# Designing a minibinder against a Nocardioidaceae protein

The target is a pyridoxamine 5'-phosphate oxidase putative domain-containing protein from Nocardioidaceae, possibly just one domain of it.

Target sequence: MTAALVAESARRSRVCWLSYAYDEAGDRVRVEGRLVWHLWHEDALVVLSCPGPAEQVLPGIDRTGRVEVTMRSKDTKGRLLTWTGMVEVVEVGTASWSGHVEALLGVRLNLPDVDAAREDWAEHGIIVRIRPLPAPVG

Starting minibinder: PLEILEQMNPAGEKLKDQPDYEIAKKELKEGIKDILADNGVTLSEEIIEDIAESILLYLRERQ

Computed backbone of the complex, before any changes:
């Protein structure tokens, strides 16, 4: 599994599946195979969690350190590619937040009001960067 | 109300056992278009096909 294969697959697809676990109220909660919109941006998979019909809500994504990502790889004749990534939450109110929001807006089709989306995401959204972990050799 | 992507999972589940892949893909693409239209969203045919192919592959590999 190479970083180039991950990046190419992420650039050429629009959706992927996330699987992860997080702690809530003393329980280990698993999210398995959650279909999400994604963007490959600056060497990481970027995912927005925000209420609304055109987006997705990812419970606990800001409280998990690792996620399994499954996506289609066109370079492997359409086979699925599954890789593990480290989760980093993008902090609202930073230049990084603004840059990620603009990148996400650039690929969102049919948003009726981009200014409303910016405000909504800042108030209710979570943006994470998921960077691939090195795969074990062999 | 369900998110757009959450509506696509049931559409794919109905078709995962269809033995003719091209029929399954065609029907799933039509279902995705209906879901998008119901939510005021338009995507290119190329994107809709990519989503349909991805969903069918995922569901069939999880059987």
């Amino acid at each position: 599994m190479t970083a180039a294969l991950v990046a190419e697959s992420a650039r050429r697809s629009r959706v992927c599946w996330l699987s992860y676990a997080y702690d809530e109220a003393g329980d280990r909660v698993r999210v398995e195979g959650r279909l999400v919109w994604h963007l490959w941006h600056e060497d990481a998979l970027v995912v927005l969690s925000c209420p609304g019909p055109a987006e997705q809500v990812l419970p606990g994504i800001d409280r998990t350190g690792r996620v399994e990502v499954t996506m289609r790889s066109k370079d492997t004749k359409g086979r699925l590619l599954t890789w593990t990534g480290m989760v980093e939450v993008v902090e609202v109110g930073t230049a990084s937040w603004s840059g990620h929001v603009e990148a996400l807006l650039g690929v969102r089709l049919n948003l009726p009001d981009v200014d409303a989306a910016r405000e909504d995401w800042a108030e209710h959204g979570i943006i994470v960067r998921i960077r691939p972990l090195p795969a074990p050799v062999g | 109300p369900l998110e757009i992507l959450e509506q696509m999972n049931p559409a794919g589940e109905k078709l995962k056992d269809q033995p003719d892949y091209e029929i399954a893909k065609k029907e799933l693409k039509e279902g995705i278009k209906d879901i998008l239209a119901d939510n005021g969203v338009t995507l290119s045919e190329e994107i809709i096909e990519d989503i349909a192919e991805s969903i069918l592959l995922y569901l069939r590999e999880r059987q």

Every structure and every effect on binding described here is computed rather than measured.

## The third helix and the loop before it

Problem: With the starting binder as the reference, what does the mutation S54T do?

Solution: The mutant is predicted to bind far more weakly. Binder Ser54 lies against target Trp17, but with threonine the binder cannot be placed reliably. The contacts do not explain why one added methyl group matters so much.

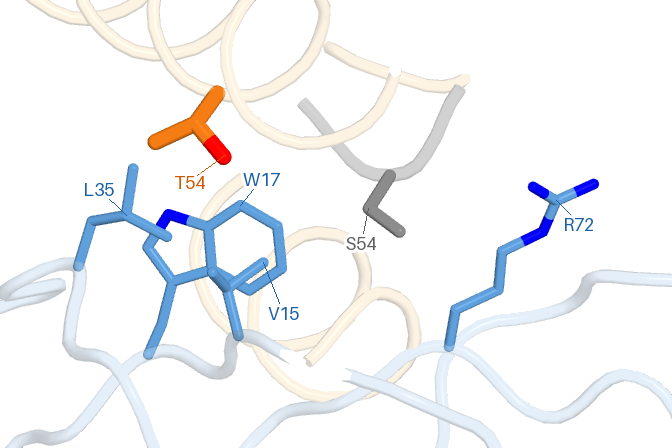
S54T overlaid on the reference pose near target Val15, Trp17, Leu35 and Arg72, with the old side chain gray, the new one orange and target residues blue. Each close-up shows one of several predicted models, with close polar atoms joined by dashes; the text follows the consensus of the predictions, so the two can differ.

Problem: How does L43R fare?

Solution: The modelled interaction gets weaker, and the pose becomes uncertain. Leu43, in a binder loop, rests on target Trp37. A long, charged arginine may fit that aromatic surface less well than leucine.

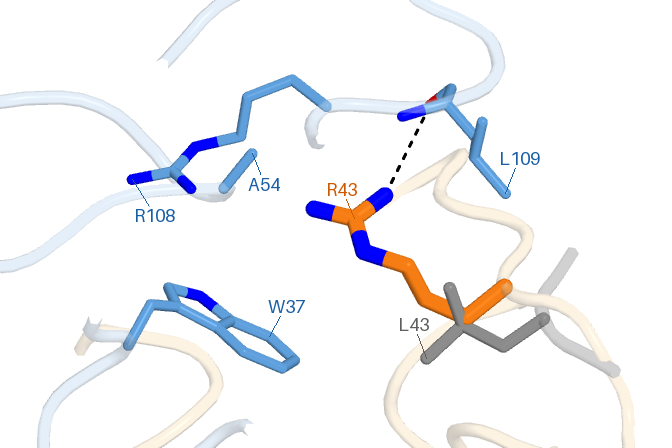
L43R with target Trp37, Ala54, Arg108 and Leu109.

Problem: What follows from Y58F?

Solution: Predicted binding is much worse, with no dependable pose. Binder Tyr58 contacts target Trp17, Thr70 and Leu80. Phenylalanine keeps the ring, so the hydroxyl may matter, although no hydrogen bond to the target accounts for this.

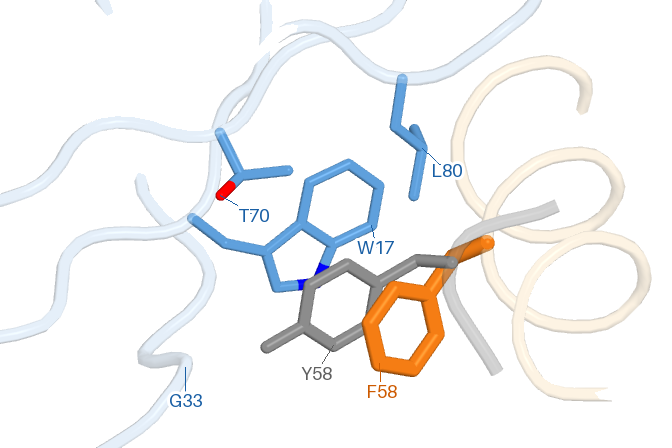
Y58F with target Trp17, Gly33, Thr70 and Leu80.

Problem: What is the effect of E61M?

Solution: The modelled interaction gets far weaker. Binder Glu61 leans on target Leu80, which might seem a good partner for methionine. Yet the mutant finds no clear position, and the original contact does not say why.

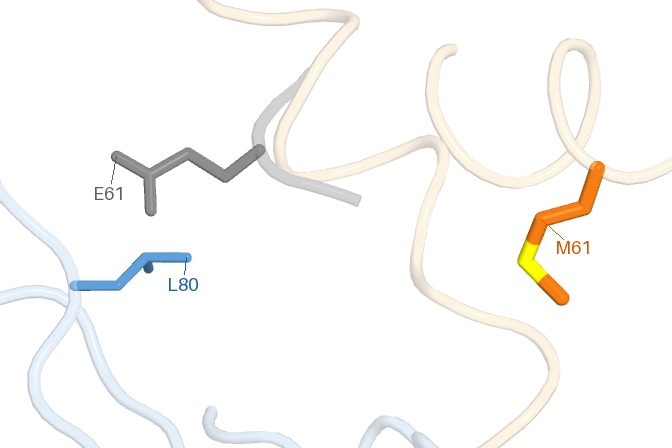
E61M overlaid on the reference pose beside target Leu80.

Problem: How does R62V compare with the reference?

Solution: It is predicted to bind much worse, and its placement is unreliable. Binder Arg62 has no consistent target contact to lose. Valine generally suits helices less well than arginine, so the effect could be indirect.

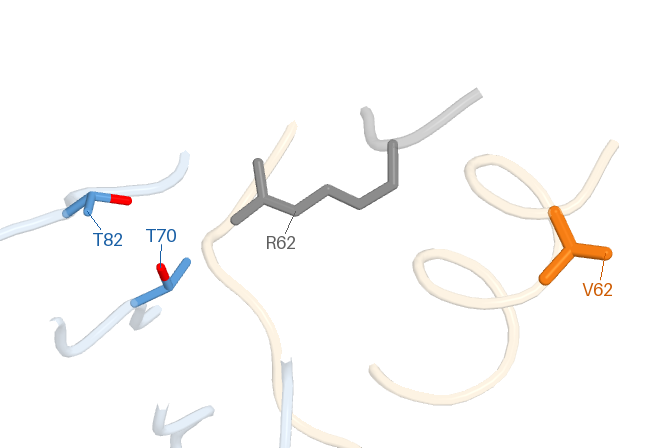
R62V overlaid on the reference pose near target Thr70 and Thr82.

Problem: What happens with L43F?

Solution: This mutant is predicted to bind far more weakly, without a settled pose. Phenylalanine preserves the hydrophobic character that binder Leu43 offers target Trp37. Since arginine also loses ground, leucine's size and shape may be what counts.

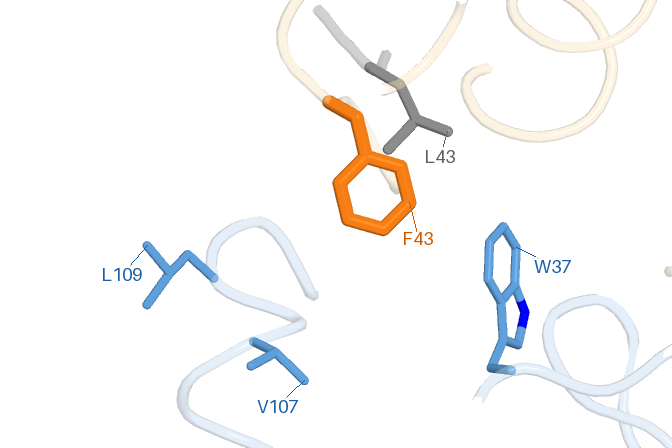
L43F with target Trp37, Val107 and Leu109.

Problem: What does E53D change?

Solution: The modelled interaction gets much weaker, leaving the binder's position in doubt. Binder Glu53 lies along target Arg72 and forms a salt bridge with it. Aspartate keeps the charge but is one carbon shorter, perhaps too short for the same pairing.

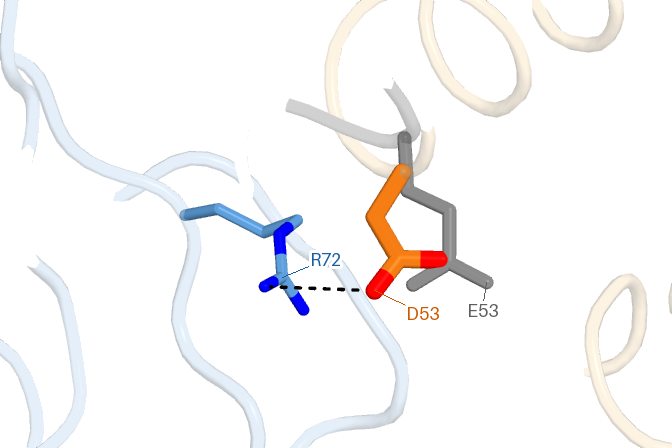
E53D beside target Arg72.

Problem: How do L57F and R62M fare together?

Solution: The pair is predicted to bind far worse and yields no trustworthy pose. Binder Leu57 touches target Arg72, Gly78, Arg79 and Leu80, while binder Arg62 has no regular partner. A rigid ring could crowd that patch, but the two mutations cannot be judged separately.

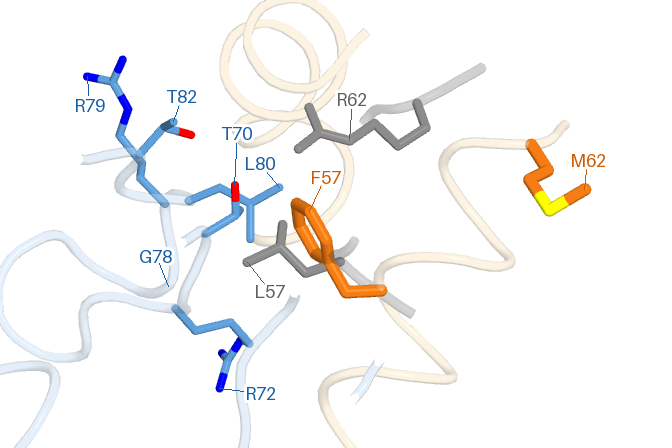
L57F and R62M with target Thr70, Arg72, Gly78, Arg79, Leu80 and Thr82.

## The first helix

Problem: What comes of E6Q?

Solution: Predicted binding gets much weaker, and no clear pose emerges. Binder Glu6 rests against target Arg34 in a salt bridge. Glutamine is similar in size but neutral, which suggests that the charge matters.

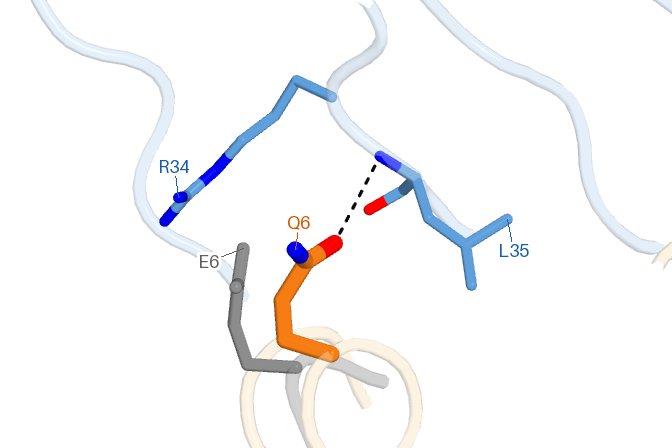
E6Q with target Arg34 and Leu35.

Problem: What about E6R?

Solution: It too is predicted to bind far more weakly, with an uncertain placement. Replacing the binder's acid with arginine removes the partner of target Arg34 and may add repulsion.

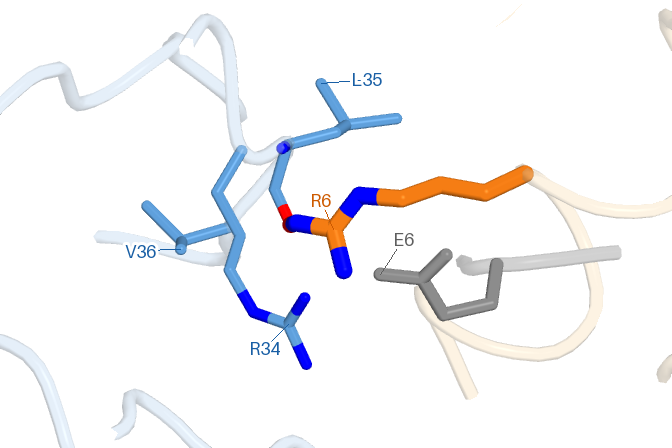
E6R with target Arg34, Leu35 and Val36.

## The loops and the third helix

Problem: What do I47T and L57D do in combination?

Solution: The modelled interaction gets far weaker, and the binder has no reliable position. Binder Ile47 contacts target Arg14, and binder Leu57 covers the patch around target Leu80. Both become smaller and more polar, possibly costing packing, but neither can be singled out.

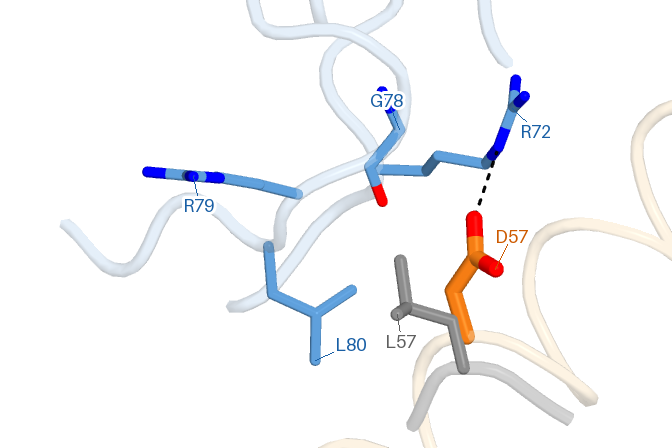
L57D with target Arg72, Gly78, Arg79 and Leu80.

Problem: How does G40H affect the prediction?

Solution: Predicted binding is about the same, so the starting binder remains the reference. Glycine and histidine alike only graze target Asn110, suggesting that this loop position contributes little.

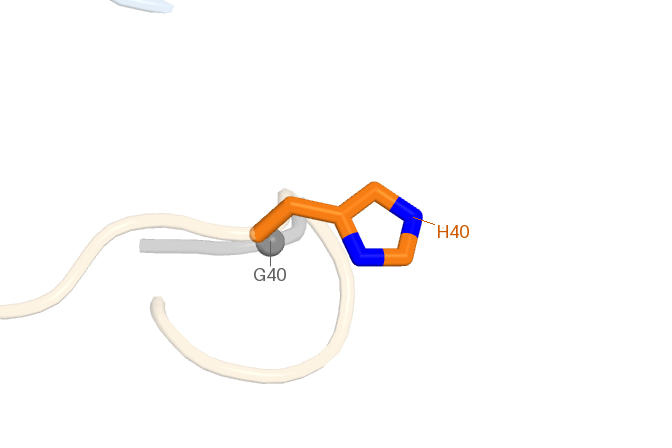
G40H, with no target residue near enough to draw.

Problem: What happens when P1S accompanies S54T?

Solution: The mutant is predicted to bind more tightly and becomes the reference. Where binder Ser54 lay against target Trp17, Thr54 packs against target Val15 and makes a backbone hydrogen bond with Trp17. Binder Tyr58 gains contact with target Gly33, while binder Leu57 leaves target Arg79.

Threonine's methyl group may suit Val15, but S54T alone was strongly unfavorable, so the gain belongs to the pair. Neither Pro1 nor Ser1 holds a target contact, leaving the role of P1S unexplained.

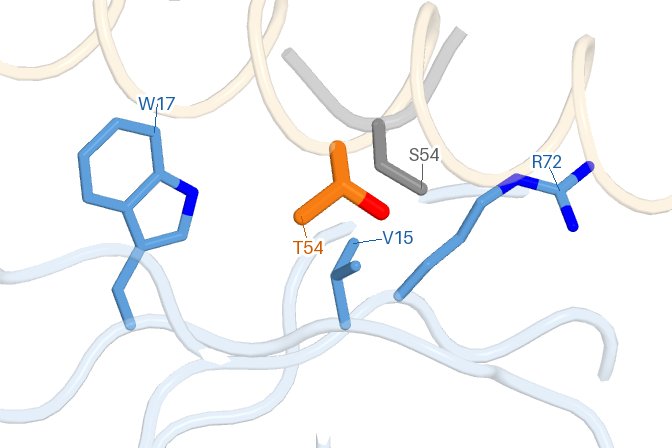
S54T with target Val15, Trp17 and Arg72.

Problem: On this reference, what do L43M and D50Y do together?

Solution: They are predicted to make binding much worse, and the pose is no longer dependable. Binder Leu43 sits against target Trp37 and Leu109. Binder Asp50 touches target Ser13, hydrogen-bonds to the Arg14 backbone and forms a salt bridge with Arg72. Tyrosine cannot supply that negative charge, though methionine may also contribute to the loss.

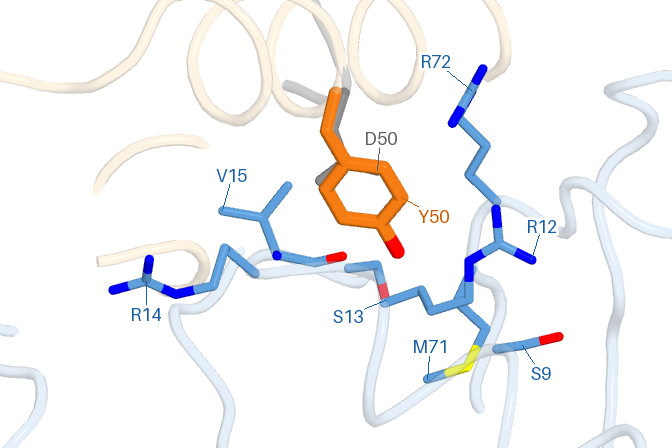
D50Y overlaid on the reference pose among target residues including Ser13, Arg14, Val15 and Arg72.

Problem: What does L57D do as the only mutation to the current reference?

Solution: The modelled interaction gets stronger, and L57D is carried forward. Both leucine and aspartate touch target Leu80, so the contacts do not explain the gain. An acid may suit the nearby target arginines. Its earlier loss came with I47T and without P1S and S54T, so any benefit may depend on context.

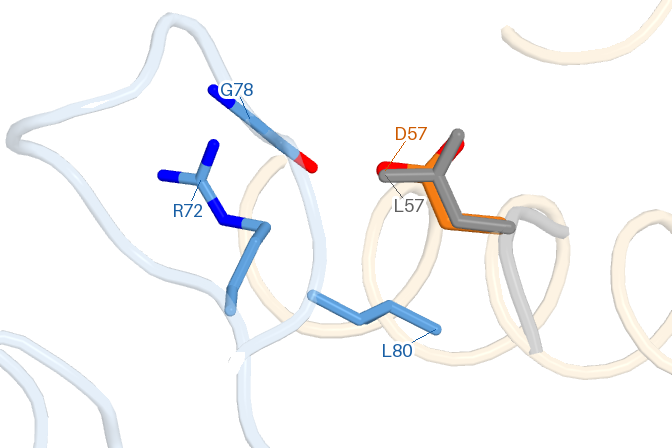
L57D with target Arg72, Gly78 and Leu80.

## Where the helices meet the target's strands

Problem: How does N9V fare?

Solution: It is predicted to bind better and becomes the reference. Binder Asn9 only brushes target Trp17 and Leu35, whereas Val9 packs against both, probably because a nonpolar side chain suits them. Binder Tyr21 also gains a hydrogen bond to target Arg79. The gain comes despite binder Ile4 losing its packing and backbone hydrogen bond with target Pro53, and binder Tyr58 leaving target Leu80.

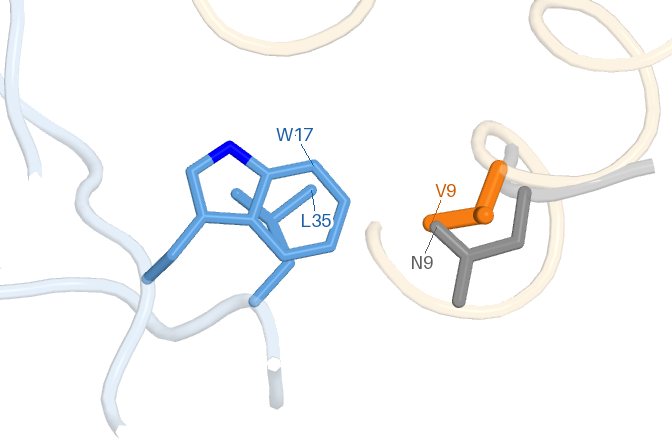
N9V with target Trp17 and Leu35.

Problem: What is the result of E6D with I47T?

Solution: Predicted binding is essentially unchanged, and the reference stays. Binder Asp6 keeps the salt bridge to target Arg34, and binder Thr47 still contacts target Arg14, which may explain the tolerance. Binder Ile4 regains its contacts with target Pro53 and also touches Ala54, while binder Tyr21 loses its hydrogen bond to target Arg79.

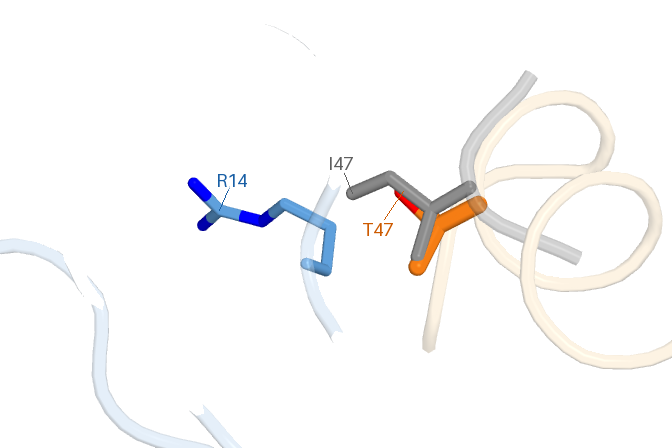
I47T beside target Arg14.

## The interface as a whole

The best design carries P1S, N9V, S54T and L57D. It is predicted to bind far more tightly than the starting binder, with a confidently modelled interface.

Final sequence: SLEILEQMVPAGEKLKDQPDYEIAKKELKEGIKDILADNGVTLSEEIIEDIAETILDYLRERQ

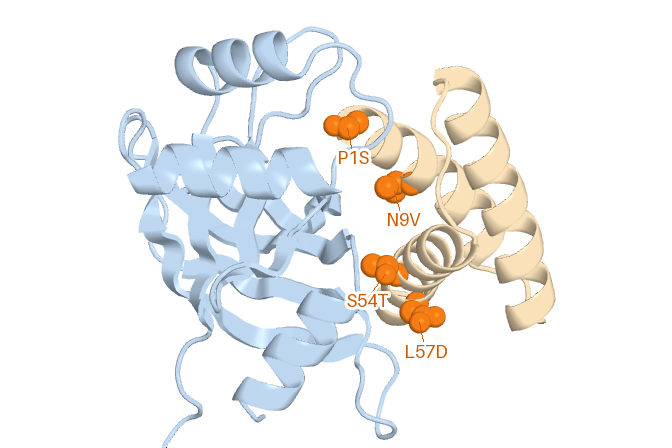
The final complex, with the target pale blue, the binder pale orange and the mutated side chains as orange spheres.

The predictions favor nonpolar cover over target Val15, Trp17, Leu35 and Trp37. Binder Leu5, Val9, Ile51 and Ile55 provide it, joined by Thr54 and Tyr58. Threonine at position 54 is favored only in designs that also carry Ser1.

Around that core, the predictions favor acids facing the target's arginines. Binder Glu6 pairs with target Arg34, and aspartate can serve there, at least alongside Thr47. In the final model, binder Asp50 and Glu53 pair with target Arg72, while Glu53 and Asp57 pair with target Arg79, which also hydrogen-bonds to binder Tyr21.

The predictions argue against removing or reversing the charge at binder position 6, shortening Glu53, dropping the Tyr58 hydroxyl, or putting arginine or phenylalanine at position 43. They also disfavor E61M and R62V, for less clear reasons. These losses all come from the starting binder, and a mutation's predicted effect can change with the sequence around it.